User: The target is the N-acetyltransferase GCN5 from Rhodobacterales.

Target sequence: MDVRIRPLVRDDSAAVGRIFFLAVHEGTRTAYTAAERLAWAGETIDLASWATRVAQLQGRVAELNGEPVGVMTIDARGYIDLAFVLPSCAGRGIGARLLRACAARAADLGATALSAHASLVARPFFEAQGWHVEAQEIVERRGVPLRRFRMTGPLPTDR

Starting minibinder: GVTQKEFDEAFEKNYEKNVALLMREKSKVPDPSIELTAAFMWSEKEKGFVLKISGPGLPEVEFKL

Computed backbone of the complex, before any changes:
């Protein structure tokens, strides 16, 4: 089995939507209720919305045997908007590889630190990468409170 | 300062209060599509925990906890 990390492109929008939907609905069951997951990811995948959103994002896609299985986005300030791996592919180091690629790109763009809003499930991943919690947040989505964490992390010192 | 453990414990202790504050502020917003965020953090200025509630196009409101 071969994992390849490549640039995110506009044509990935359907795959990104699918990865996000499955990661939330299936991948966060241990930490979020069904109502919370519905409020976060919706009932269906809104492909038009994902096409618009992905067109404005930069990042990396992880492929396993040619199939997109993970996505991470990053901007020039070092902010990670999306960081998701298919639940079936969790625990294989794919998130760490995506983060390393995104961090290298952010450093090239002049970022001095990395940041994200992490879910309950994502927080341990970021902490293992040396990140820290700056704030704990409750976001309201369609009347449903959802927990998340504002986190910051270092850029790699060895590129 | 505050350790991460102390921070996490304070958040859990205040969680129901923080949710209640967030939902009360939400009820004051006439447009239900505007989604609010409550950020729980240590304030060095206040030397204590604060809750900051914000949303698109709205002024931030701060509660000392």
């Amino acid at each position: 089995m071969d994992v390849r990390i490549r640039p995110l492109v506009r044509d990935d929008s359907a795959a990104v939507g699918r990865i996000f939907f499955l990661a939330v609905h299936e991948g966060t069951r241990t930490a979020y209720t069904a109502a919370e997951r519905l409020a976060w990811a919706g009932e269906t995948i809104d492909l038009a919305s994902w096409a618009t959103r992905v067109a404005q994002l930069q990042g990396r896609v992880a492929e396993l045997n040619g199939e997109p299985v993970g996505v991470m986005t990053i901007d020039a300030r070092g902010y990670i908007d999306l960081a998701f791996v298919l639940p079936s592919c969790a625990g294989r180091g794919i998130g760490a590889r995506l983060l390393r690629a995104c961090a290298a790109r952010a450093a090239d763009l002049g970022a001095t630190a990395l940041s994200a809003h992490a879910s309950l499930v994502a927080r341990p991943f970021f902490e293992a990468q040396g990140w820290h919690v700056e704030a704990q947040e409750i976001v309201e989505r369609r009347g449903v409170p959802l927990r998340r964490f504002r986190m910051t992390g270092p850029l790699p010192t060895d590129r | 300062g505050v350790t991460q453990k102390e921070f996490d414990e304070a958040f859990e202790k205040n969680y129901e209060k923080n949710v209640a504050l967030l939902m009360r502020e939400k009820s004051k917003v006439p447009d239900p599509s505007i989604e609010l965020t409550a950020a729980f953090m240590w304030s060095e200025k206040e030397k204590g925990f604060v809750l900051k509630i914000s949303g698109p196009g709205l002024p931030e409101v701060e509660f000392k906890l």

All structures and binding changes here come from a model's predictions for each variant, not from measurements.

What do the binder mutations K26H and T37F do?

Reply: The predicted effect is strongly negative, so the starting design remains the baseline. H26 hydrogen-bonds to target E140 but loses lysine's salt bridge. F37 still touches target V139 but gives up E137. Either loss could be responsible.

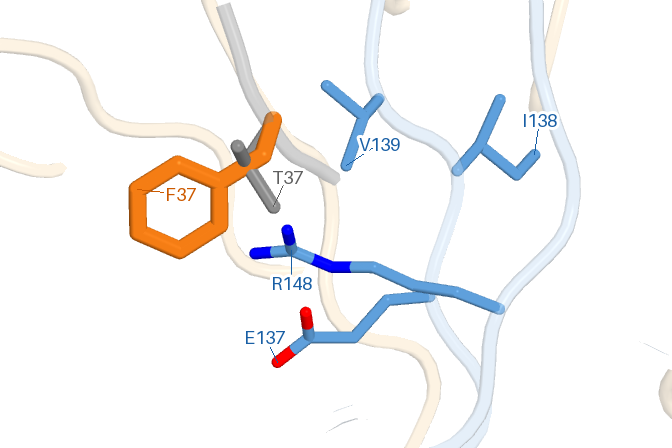
T37F beside target E137, I138, V139 and R148, with the old side chain gray, the new one orange and target residues blue. The close-ups each come from a single predicted structure, whose polar contacts are dashed; only those that persist from model to model count as bonds in the text.

User: What about Q4A with E46D?

Reply: The predicted effect is neutral, and neither is kept. Binder Q4 only grazes target R123, V133 and Q136, so alanine removes little. Loop position 46 makes no lasting contact with either acidic side chain.

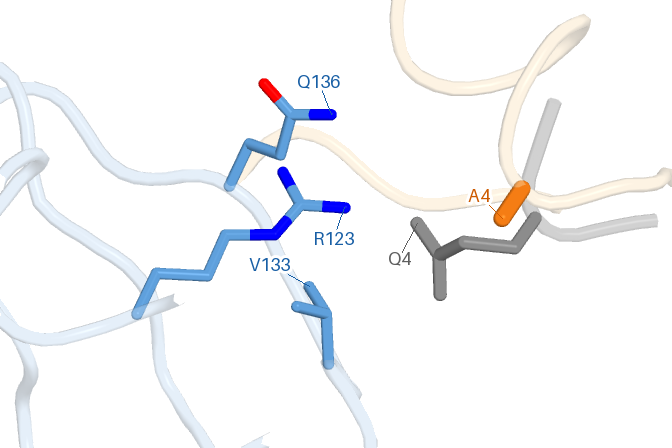
Q4A near target R123, V133 and Q136.

User: And E12D with A39S?

Reply: This mutant is also predicted to be neutral, leaving the baseline unchanged. The shorter D12 preserves the salt bridge to target R147. On the binder's strand, S39 adds a hydrogen bond to target E137, which alanine only brushes, without an evident net benefit.

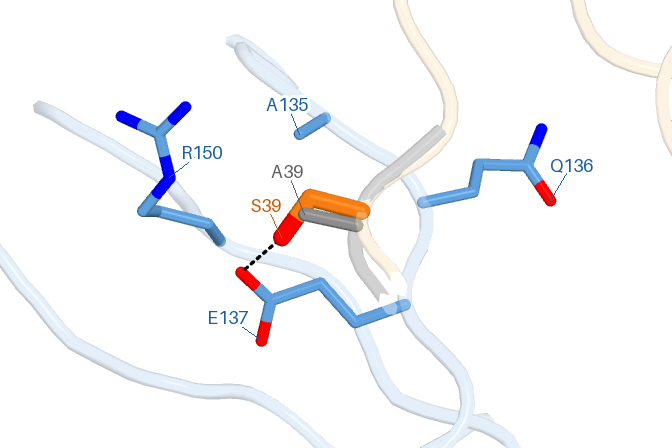
A39S near target Q136, E137 and R150.

User: How do L36W and A38K fare?

Reply: They have a strongly negative predicted effect. In the baseline, both strand positions form backbone hydrogen bonds, L36 with target E140 and A38 with target I138. The mutant cannot be placed reliably, so it is only an inference that larger side chains disrupt this pairing.

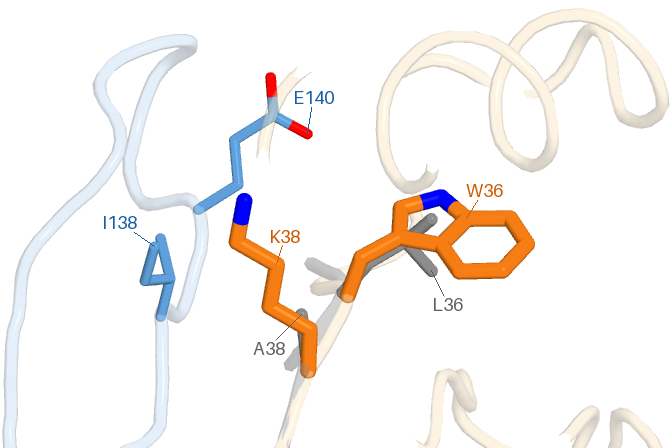
A38K and L36W with target I138 and E140.

User: What happens with L22N and M41E?

Reply: The prediction is strongly negative. On the binder's helix, polar N22 loses leucine's contact with target I138, and binder K26 stops resting against target E140. E41 gains a salt bridge to target R150, but the lost packing plausibly outweighs it.

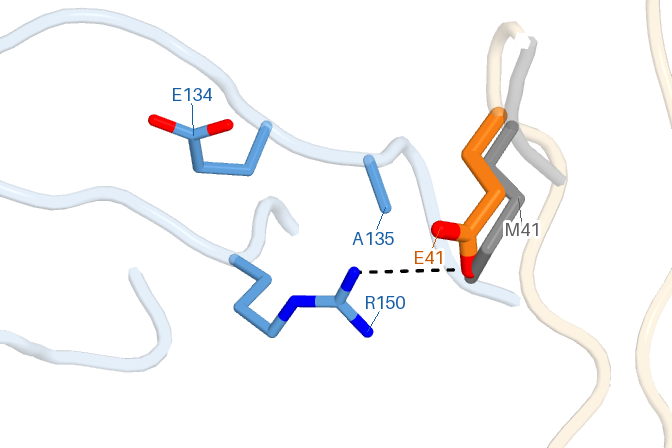
M41E near target E134, A135 and R150.

User: And E12W with T37R?

Reply: Here too the predicted effect is large and negative. The mutations remove the acid that pairs with target R147 and the threonine lying against target E137 and V139. No dependable bound structure emerges to show which matters more.

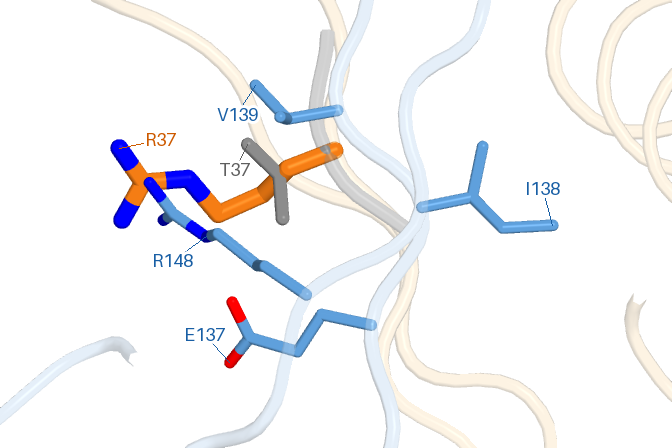
T37R with target E137, I138, V139 and R148.

User: What about E12Y with I34E?

Reply: This pair comes out strongly negative in the prediction. Y12 loses the salt bridge to target R147, and E34 loses isoleucine's faint contact with target E140. Binder E35 also stops packing against target E140 and R141. Both the missing charge pair and repulsion from E140 could contribute.

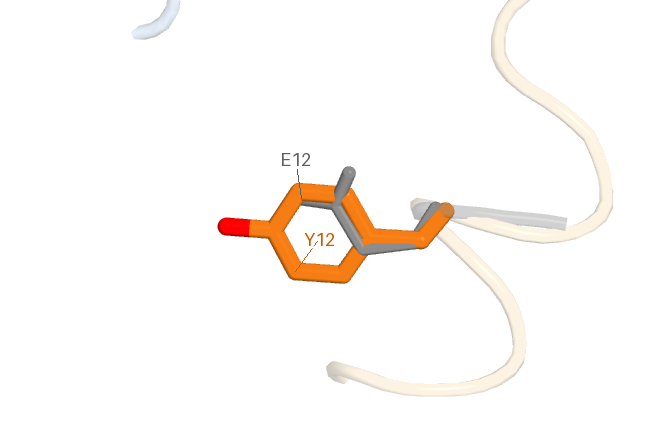
E12Y, with the old binder laid onto the new pose.

User: What do V19L and L22H do?

Reply: Their predicted effect is strongly negative. L19 retains target I138 and P145, and H22 still reaches I138, but contacts elsewhere disappear, including binder F11 against I138. The more polar histidine may suit this hydrophobic patch poorly, though the pair does not isolate it.

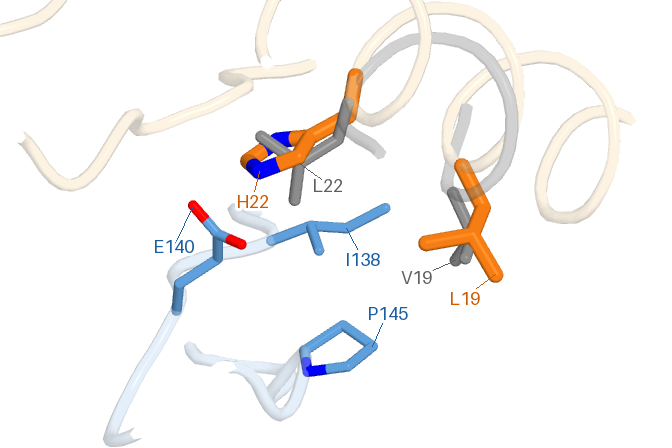
V19L and L22H near target I138, E140 and P145.

User: How about L22I with I34M?

Reply: The prediction is neutral, so the baseline stands. I22 keeps a hydrophobic contact with target I138, and M34 skims target E140 as isoleucine does. Position 22 appears to accept another aliphatic side chain, despite some lost packing nearby.

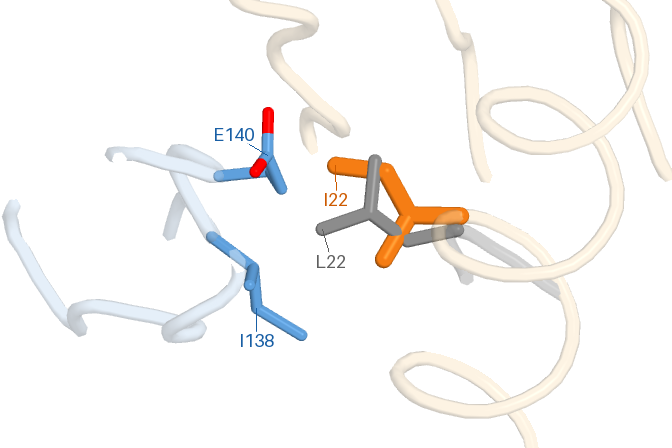
L22I beside target I138 and E140.

User: And Q4S with M41E?

Reply: The predicted effect is neutral, and neither carries forward. Both positions start with marginal contacts; now S4 hydrogen-bonds to target R123 and E41 forms a salt bridge with target R150. Since M41E is tolerated here, L22N is the likelier cause of the earlier drop.

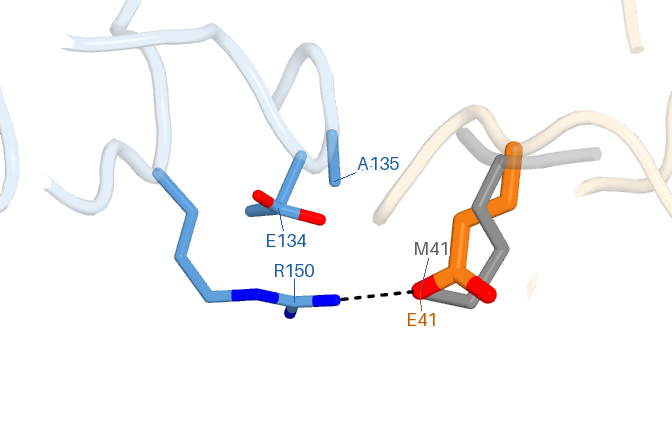
M41E with target E134, A135 and R150.

User: What happens with K26R and L36W?

Reply: A negative effect is predicted. R26 preserves the salt bridge to target E140, and W36 keeps the backbone pairing but loses a further hydrogen bond to that residue. Binder E35 and T37 lose packing against target E140 and V139, respectively, suggesting that tryptophan's bulk disturbs its neighbors.

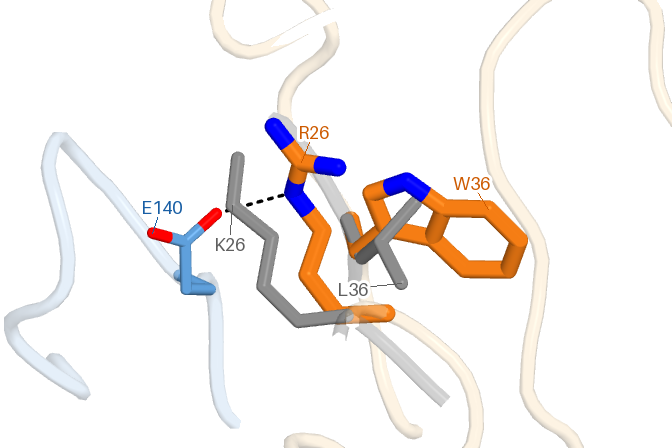
L36W and K26R beside target E140.

User: What about Q4S with I34V?

Reply: Predicted binding is essentially unchanged, as is the baseline. S4 only brushes target R123, and V34 target E140, so both remain peripheral, like the residues they replace.

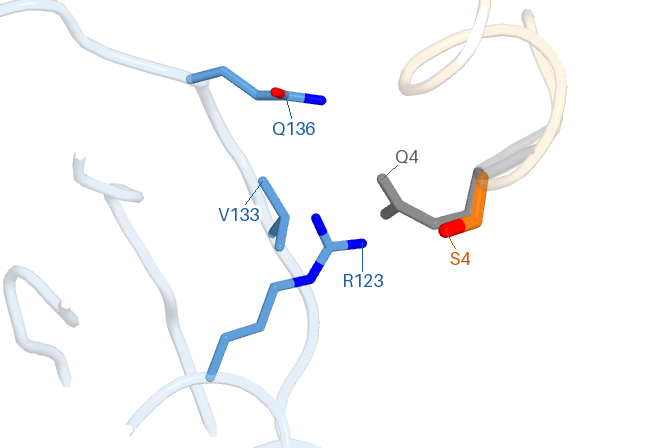
Q4S near target R123, V133 and Q136.

User: And F7Y with F11D?

Reply: The pair is neutral in the prediction and is not kept. Y7 holds target Q136 but loses A135. D11 trades phenylalanine's packing against target I138 and R147 for a salt bridge to R147, which may compensate.

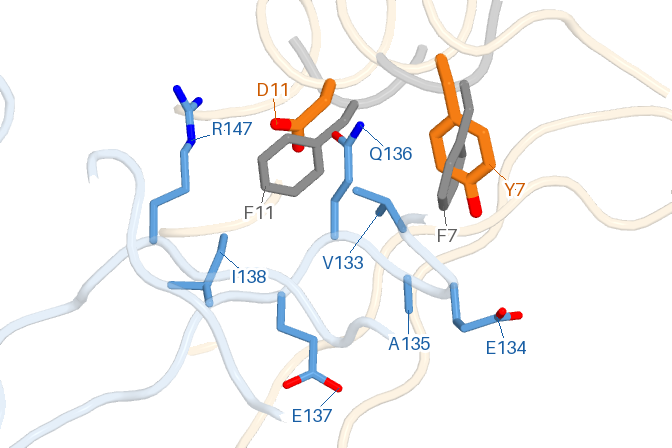
F11D and F7Y with target A135, Q136, I138 and R147.

User: How do F7L and L36I fare?

Reply: The predicted effect is positive, and this mutant becomes the baseline. L7 gives up phenylalanine's packing against target A135 and Q136, while binder Q4 gains a hydrogen bond to the backbone of target V133. I36 keeps the backbone pairing with target E140, though it loses the additional hydrogen bond. Beta-branched isoleucine generally favors strands, which may help, but the contacts do not clearly explain the gain or credit either mutation.

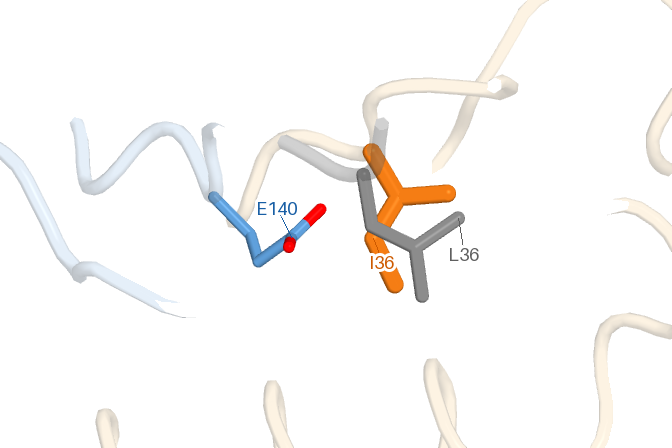
L36I beside target E140.

User: What do L22K and M41S do to this baseline?

Reply: Their predicted effect is strongly negative. K22 loses leucine's contacts with target I138 and E140, and binder Y15, V19 and K26 lose packing too. S41 still lies against target A135, as methionine does. This again suggests that position 22 needs a hydrophobic residue.

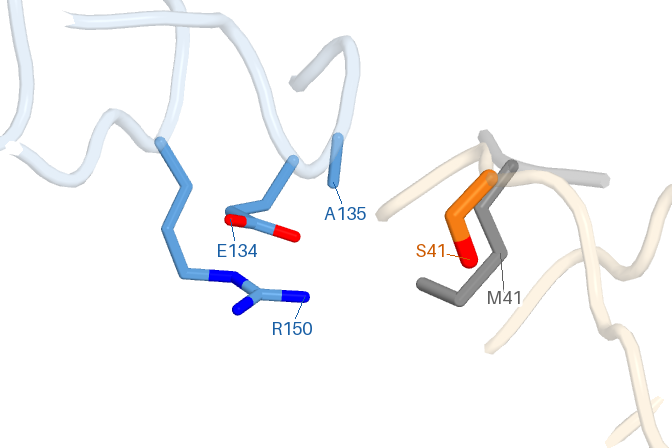
M41S near target E134, A135 and R150.

User: And Q4Y with F40T?

Reply: The prediction is negative, so both are dropped. Y4 lies against target V133 and E134 but lacks glutamine's hydrogen bond. T40 loses the backbone pairing with target Q136, and binder D8 loses its salt bridge to target R123. Either mutation could be shifting this end of the interface.

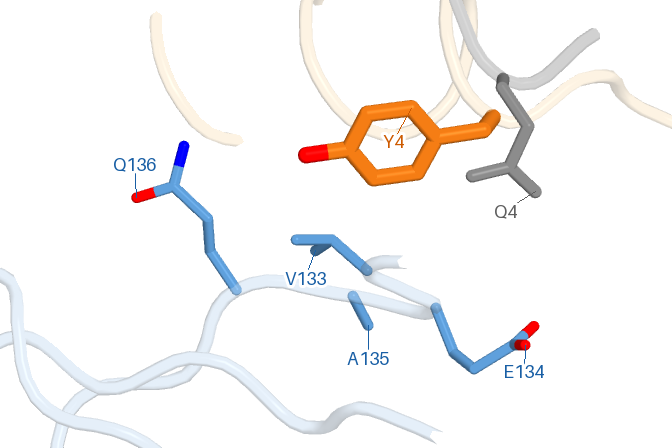
Q4Y near target V133, E134, A135 and Q136, with the old binder laid onto the new pose.

User: What about V19L with M23F?

Reply: This mutant has a positive predicted effect and becomes the baseline. Where V19 touches only target P145, L19 also reaches I138. Where M23 touches only target E140, F23 also covers G143 and P145. The larger hydrophobic side chains, a helical turn apart, probably fill this surface better, though their contributions are not separated. V19L's presence here also points to L22H in the earlier loss.

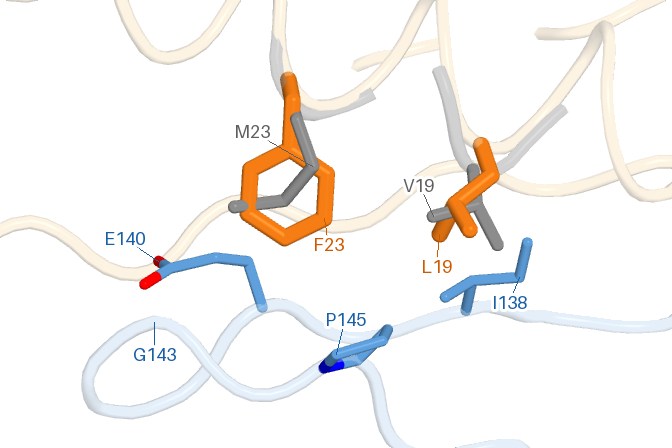
M23F and V19L with target I138, E140, G143 and P145.

User: Which design is best overall, and what does this target want from a binder?

Reply: The best predicted design carries F7L, V19L, M23F and L36I, and its interface is modelled with confidence.

Final sequence: GVTQKELDEAFEKNYEKNLALLFREKSKVPDPSIEITAAFMWSEKEKGFVLKISGPGLPEVEFKL

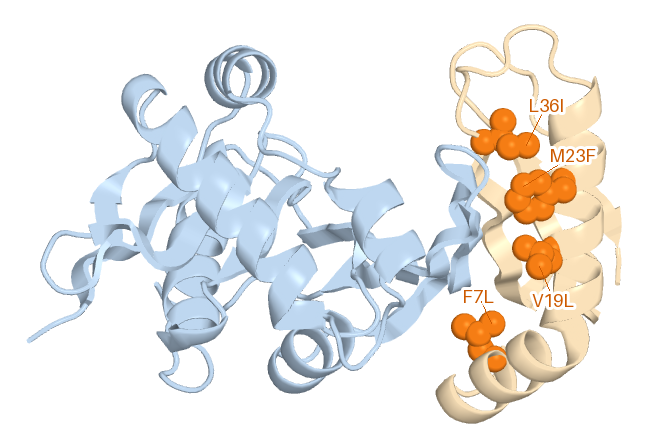
The final complex, with the target pale blue, the binder pale orange and side chains that differ from the start as orange spheres.

The predictions favor a binder strand whose positions 36, 38 and 40 pair with the backbone of target E140, I138 and Q136. The best design uses isoleucine, alanine and phenylalanine there, with threonine at 37.

Alongside it, they favor a hydrophobic helix face over target I138 through P145, built from binder F11, Y15, L19, L22 and F23. Position 22 appears to need an aliphatic side chain, leucine or isoleucine, whereas 11 can accept aspartate. Complementary charges surround this patch: binder D8 meets target R123, an acid at 12 meets R147, K26 meets E140, and E35 meets R141. Binder positions 4, 41 and 46 seem more forgiving.

The predictions disfavor mutants with polar or charged residues at 22, aromatics at 12, very large side chains at 36 to 38, or lost backbone pairing at 40, although each of these lessons is inferred from paired mutations.